# Changes to a minibinder against a Clostridium recombinase

The target was a resolvase/invertase-type recombinase catalytic domain-containing protein from Clostridium.

Target sequence: MNIGYIRVSIVEQNESKQVEVLKKYNMDKVFTEKISAKNADRPELKAMIKFAREGDTIYVYSLDRLAKSTKDLLNIVKELQLKGIHLVSYKENMDTSTDIGKLMITMIDAIAEFERINLLERQKEGMAK

Starting binder sequence: MSRKRRREISKEFLFSLLRAMSEEEKKIRKRNGGGKLSAKDIMEILEAVIRRAARFLEALENQ

Predicted complex (target, then binder):
Amino acid sequence: MNIGYIRVSIVEQNESKQVEVLKKYNMDKVFTEKISAKNADRPELKAMIKFAREGDTIYVYSLDRLAKSTKDLLNIVKELQLKGIHLVSYKENMDTSTDIGKLMITMIDAIAEFERINLLERQKEGMAK
Amino acid sequence: MSRKRRREISKEFLFSLLRAMSEEEKKIRKRNGGGKLSAKDIMEILEAVIRRAARFLEALENQ
């Protein structure tokens, strides 16, 4: 099953570019998230992951429309991987079902760990003066 | 620099590296006609990633 995830701000509510791009994938189901600056809860993302089954593919316009941070992206990608769900992002040309997509997952993991280490180094720098 | 700004830079860095991987894979497949990626192909992709990372970090230092 081909599943689309579209995220827009409530203020703009303009999803036409994401829809146009994602039409190319013949999507069977679409989850649309409308998020305000005040409320960043993502019930449609949660519902989509619960709906998706092994062998399904999730399509997004860009990874920025899927994840709020590198850690968030890693968590989402790992959950999908555990469930056997594939991820495709148009803007990054990423497909986790491919050989290069698996290498990209390793890169996401490394960068998320690098970000975590940088937070620890800043705490140490405060002591080192 | 704010926590929000650092998070955005970290995402931009990651996405730039992923795009570099994709760009290099496309060049390799154009030469190879679309076969599986060899170990040599993977090393070329990683080299392209390292070059992109260096350029990104250099640009940040010059801001």

All structures and binding effects described here were computed, and none was measured.

## Ser10Thr, Leu18Ile and Ser22Ile

These changes fell on the binder's first helix, where Ser10 hydrogen-bonded to target Glu115, Leu18 lay against target Met104, Met107 and Ile108, and Ser22 hydrogen-bonded to target Asn93. The variant was predicted to be severely damaging and could not be placed reliably on the target. Three β-branched residues may have strained the helix, but their effects could not be separated.

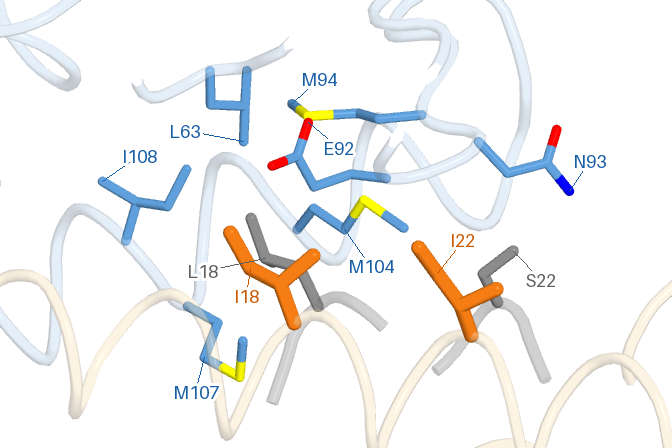
Leu18Ile and Ser22Ile near target Asn93, Met104, Met107 and Ile108, with old side chains in gray, new ones in orange and target residues in blue. Each close-up shows one of several predicted models, with close polar atoms joined by dashes; the text follows the consensus of the predictions, so the two can differ.

## Arg7Tyr, Met21Ile and Glu25Asp

In the same helix, Arg7 touched target Ser69, Glu25 touched Ile100, and Met21 reached Ile100, Leu103, Met104 and Met107. By the model, this variant was less likely to bind, and its placement was uncertain. Shorter side chains at 21 and 25 may have reached the hydrophobic patch poorly, though Tyr7 could also have been responsible.

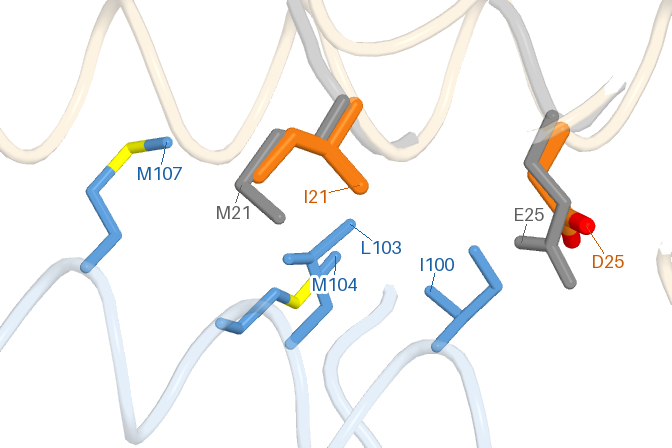
Met21Ile and Glu25Asp beside target Ile100, Leu103, Met104 and Met107.

## Glu25Arg

Binder Glu25, resting on target Ile100, was next changed alone. Arginine was predicted to be strongly deleterious, leaving no dependable model of the complex. A long, cationic side chain may have suited that hydrophobic neighbor poorly.

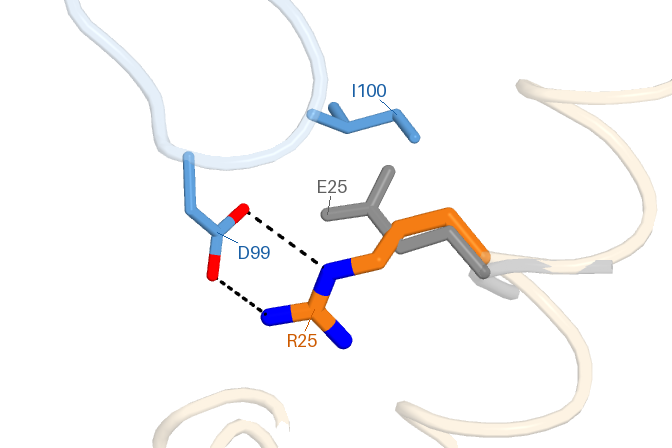
Glu25Arg near target Asp99 and Ile100.

## Phe15Met

Phe15, in the first helix, leaned on target Leu63 and Asp64. Methionine made the binder far less likely to bind, by the model, and no trustworthy arrangement emerged. Hydrophobicity alone was apparently insufficient here, and the flexible chain may have offered too little defined shape.

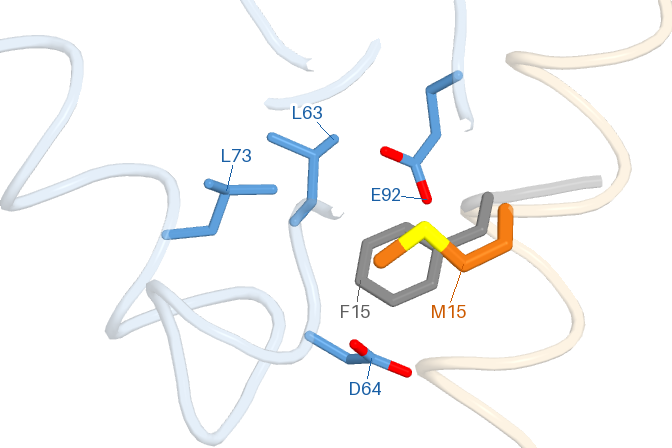
Phe15Met beside target Leu63 and Asp64.

## Lys11Arg and Lys36Glu

Binder Lys11 formed a salt bridge with target Asp64 and lay along Lys68 and Ser69, while Lys36, in the binder's loop, grazed target Asp99. The pair was predicted to be highly damaging, with the binder's position unresolved. Glu36 might have repelled Asp99, but the bulkier head of Arg11 could not be excluded as a cause.

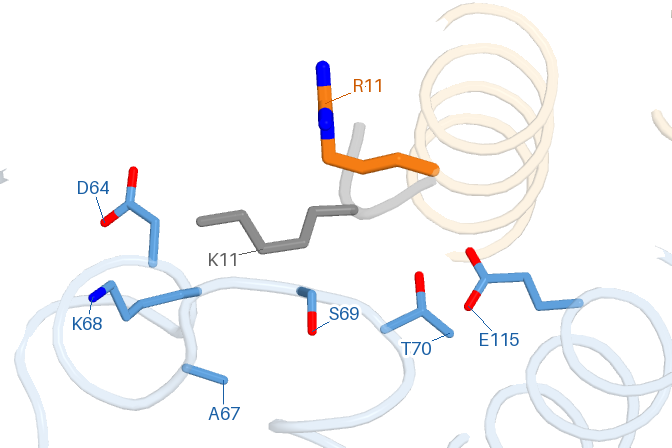
Lys11Arg near target Asp64, Lys68 and Ser69.

## Lys36Gly

This change removed the loop side chain that brushed target Asp99. The predicted effect was strongly deleterious, again without a credible complex. So faint a contact hardly explained it, although both replacements of Lys36 removed a positive charge near Asp99, and glycine may also have loosened the loop.

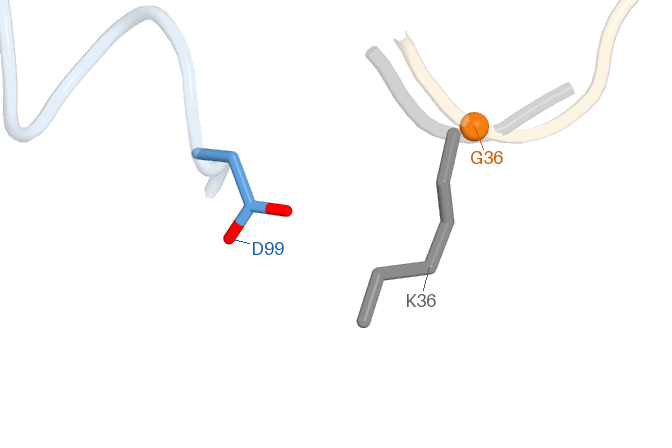
Lys36Gly near target Asp99.

## Lys11Phe, Arg19Gln and Arg55Glu

Lys11 held the salt bridge to target Asp64, Arg19 skimmed target Lys91 and Glu92, and Arg55, in the binder's second helix, had no lasting contact. The combination was predicted to be advantageous and became the parent sequence.

Phe11 spread across target Asp64, Ala67, Lys68, Ser69 and Thr70, while Gln19 and Glu55 made no persistent contact. Binder Leu37 gained packing and a backbone hydrogen bond with target Asp99, although Arg7 left Ser69 and Leu18 left Ile108. A broad ring against the target's loop may have outweighed the salt bridge, but the other changes could have contributed.

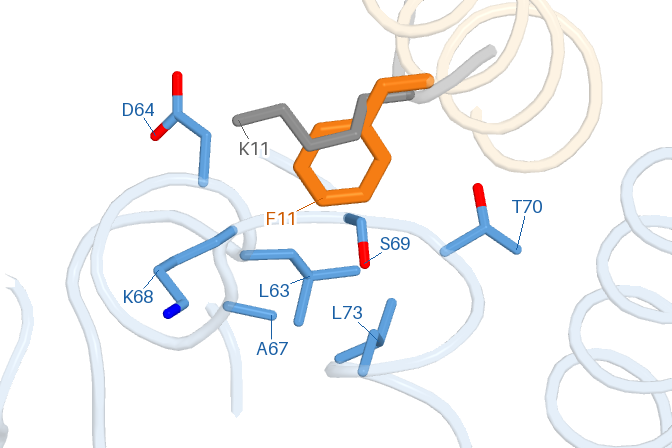
Lys11Phe among target Asp64, Ala67, Lys68, Ser69 and Thr70.

## Glu25His

Binder Glu25 still lay against target Ile100. Histidine was predicted to be beneficial and was carried forward. It kept that contact, while binder Leu37 lost its hydrogen bond to Asp99 and binder Ile45 left Ile100, so the contacts alone did not explain the gain. A compact, largely neutral ring plausibly suited isoleucine better than charged glutamate, aspartate or arginine.

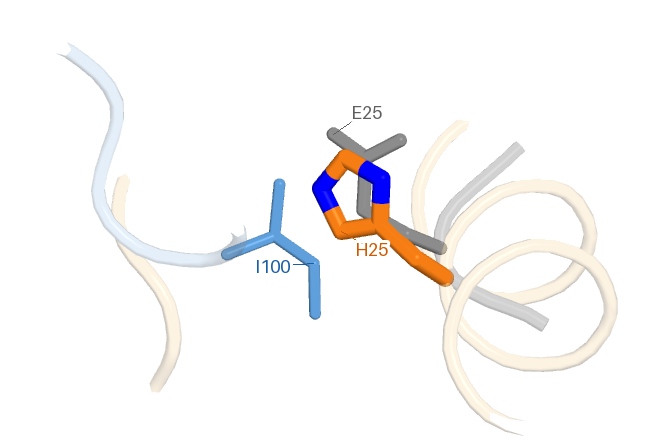
Glu25His beside target Ile100.

## Leu14Val

Leu14, midway along the first helix, rested on target Ile108 and Ile111. With valine, the binder was less likely to bind, by the model. Val14 touched Thr70 and Ile111 but missed Ile108, and binder Leu18 lost Met107, though Ile45 regained Ile100. The shorter side chain probably underfilled this hydrophobic site.

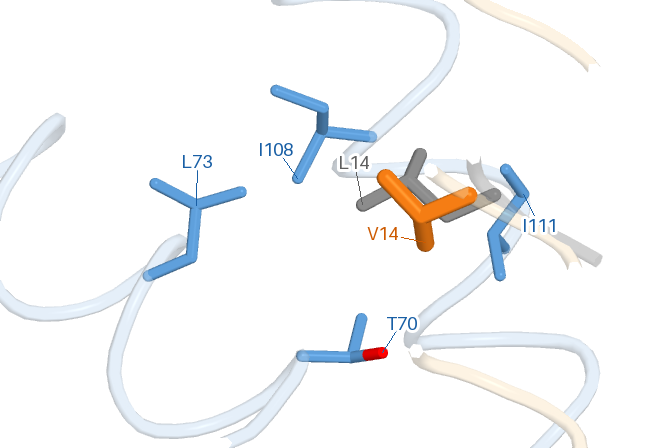
Leu14Val among target Thr70, Ile108 and Ile111.

## Ser10Asp and Val49Ile

In the parent sequence, Ser10 hydrogen-bonded to target Thr70 and Glu115, and Val49, in the second helix, touched target Met107. Together the changes were predicted to be deleterious. Asp10 lost both hydrogen bonds and put a negative charge near Glu115. Ile49 kept Met107, but binder Leu18 lost it. Repulsion seemed the likelier cause, though neither change was tried alone.

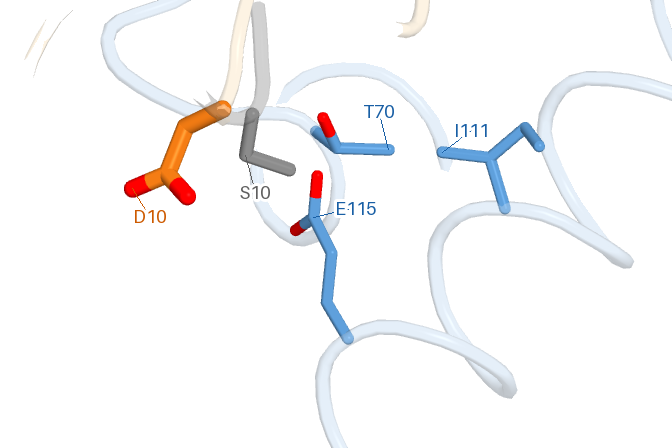
Ser10Asp near target Thr70, Ile111 and Glu115.

## Phe15Tyr

This change added a hydroxyl to the binder ring lying on target Leu63 and Asp64. It was predicted to be damaging. Tyr15 met target Glu92 instead, suggesting that the longer, more polar side chain could not settle against Leu63.

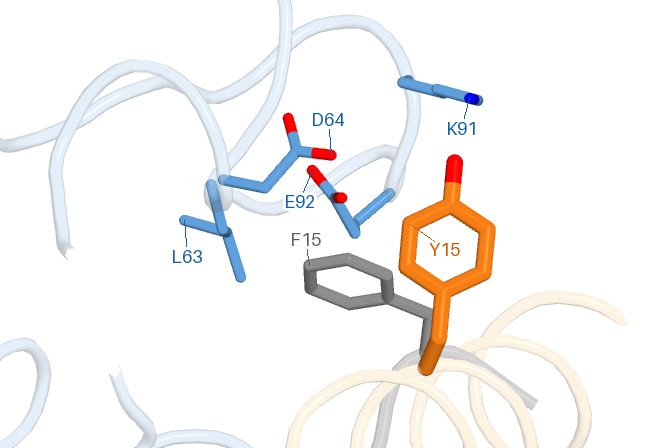
Phe15Tyr near target Leu63, Asp64 and Glu92.

## Arg3Glu, Arg7Glu and Phe13Ala

Binder Arg3 had no stable partner, Arg7 now touched target Ser69 and hydrogen-bonded to the Lys68 backbone, and Phe13 covered target Ile111 and Phe114. The model rated this variant less likely to bind. Glu3 only grazed target Leu119, while Glu7 and Ala13 made no sustained contact. Uncovering the hydrophobic pair was a plausible cost, though not an isolated one.

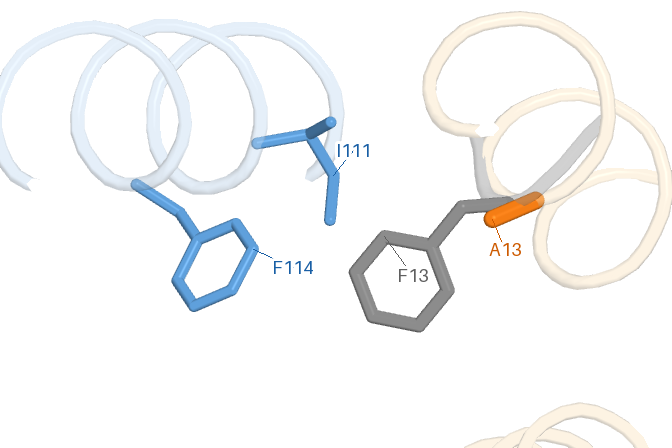
Phe13Ala beside target Ile111 and Phe114.

## Arg7Ser

Here only binder Arg7, with its contacts to target Lys68 and Ser69, was changed. Serine was predicted to be neutral, and the parent sequence was retained. Ser7 kept neither contact, so both were apparently dispensable. That cast more suspicion on Phe13Ala in the preceding variant, although glutamate at 7 need not have behaved like serine.

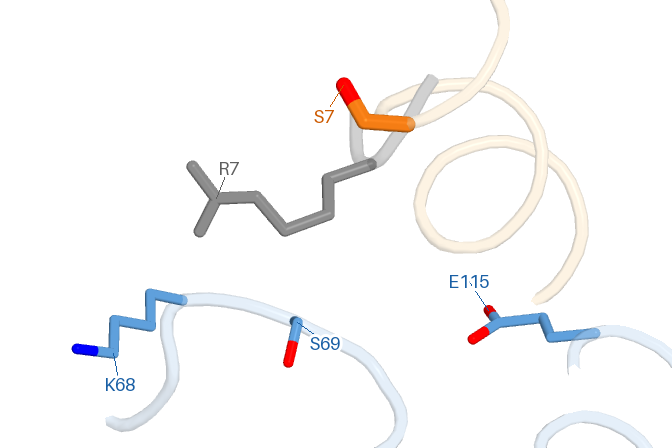
Arg7Ser near target Lys68 and Ser69.

## Arg6Gln, Phe11Val and Leu57Phe

Binder Arg6 lay against target Arg122 despite their like charges, Phe11 covered target Ala67, Lys68 and Ser69, and Leu57, in the second helix, brushed target Phe114. The predicted effect was severely damaging, and the binder could not be docked convincingly. Valine may have been too small to replace the ring at 11, but either other change could have shared the blame.

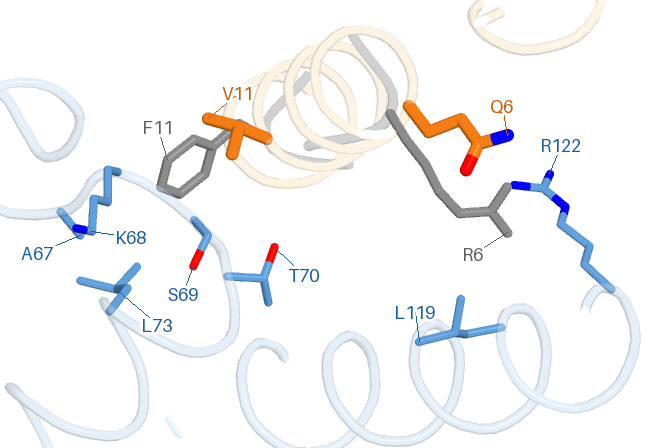
Phe11Val and Arg6Gln with target Ala67, Lys68, Ser69 and Arg122.

## Arg3Glu and Ser10Met

Binder Arg3 still lacked a partner, and Ser10 hydrogen-bonded to target Thr70 and Glu115. This pair was predicted to be advantageous and became the new parent sequence.

Glu3 formed a salt bridge with target Arg122, and Met10 traded the hydrogen bonds for packing against Phe114 and Glu115. Binder Leu14 gained Met107, while Phe13 lost Phe114. Charge pairing and a longer nonpolar reach than threonine or aspartate offered could both have helped. Neither was isolated, and Glu3 had not made this bridge in its earlier combination.

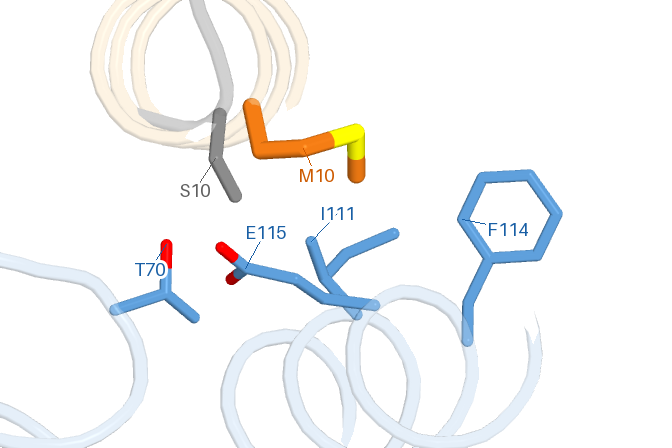
Ser10Met among target Thr70, Ile111, Phe114 and Glu115.

## Phe15Leu

Binder Phe15 remained against target Leu63 and Asp64. Leucine made binding more likely, by the model, and was kept. It touched only Leu63, but binder Met10 gained Ile111 and Leu18 recovered Ile108. Smaller than either aromatic residue and less flexible than methionine, leucine may have let the helix sit more snugly, although methionine had been tried in an earlier background.

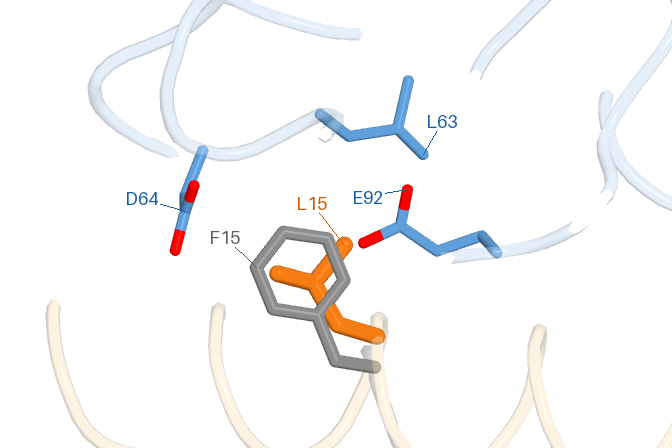
Phe15Leu near target Leu63, Asp64 and Glu92.

## Gly34Pro

Gly34 sat in the binder's loop without a regular target contact. Proline was predicted to be tolerated, with no clear gain, and was not adopted. It too stayed clear of the target, and the loop apparently accommodated its rigidity.

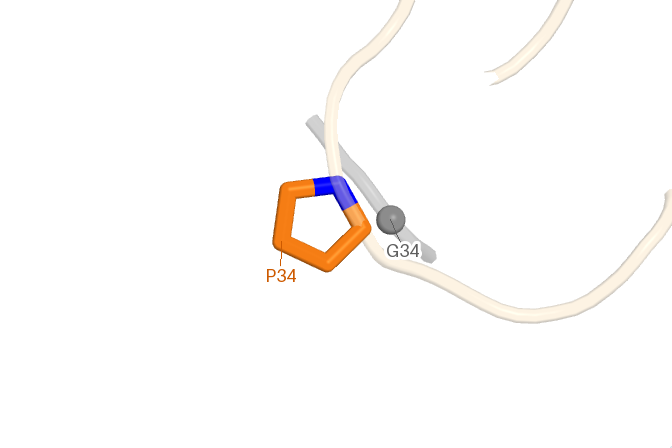
Gly34Pro, with no target residue close enough to be drawn.

## The final design and what the target wanted

The best design carried Arg3Glu, Ser10Met, Lys11Phe, Phe15Leu, Arg19Gln, Glu25His and Arg55Glu. It was predicted to be far more likely to bind than the starting sequence, with a confidently modelled interface.

Final binder sequence: MSEKRRREIMFEFLLSLLQAMSEEHKKIRKRNGGGKLSAKDIMEILEAVIRRAAEFLEALENQ

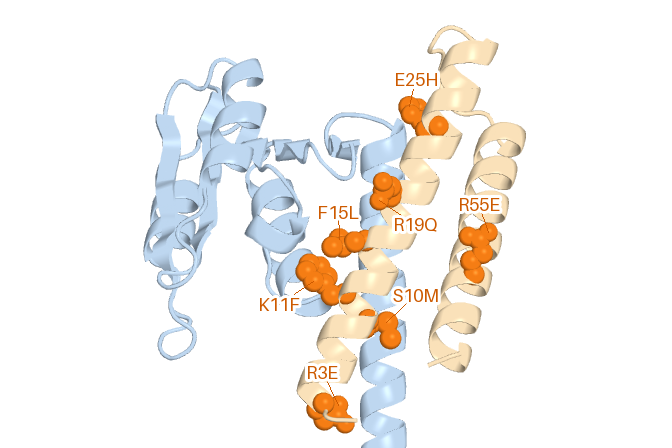
The final complex, with the target in pale blue, the binder in pale orange and side chains that differ from the start as orange spheres.

The predictions favored a largely hydrophobic first helix. Binder Met10, Phe13, Leu14, Leu17, Leu18 and Met21 covered the target's helical surface from Leu103 to Phe114, supported by Ile45 and Val49 from the second helix. Shape mattered most clearly at 14, where leucine surpassed valine, and at 15, where leucine suited target Leu63 better than phenylalanine, methionine or tyrosine.

Around that core, the model preferred histidine at 25 against target Ile100, with binder Leu37 contacting both Ile100 and Asp99. Combined changes also pointed to an aromatic ring at 11 against the target's Ala67–Ser69 loop, methionine at 10 near Phe114, and an acid at 3 facing Arg122. Binder positions 7 and 34 allowed some freedom.

The predictions argued against arginine at 25 and against removing Lys36. Less certainly, because these changes came in groups, they disfavored an acid at 10 beside target Glu115, small side chains at 11 or 13, and several β-branched residues along the contact helix.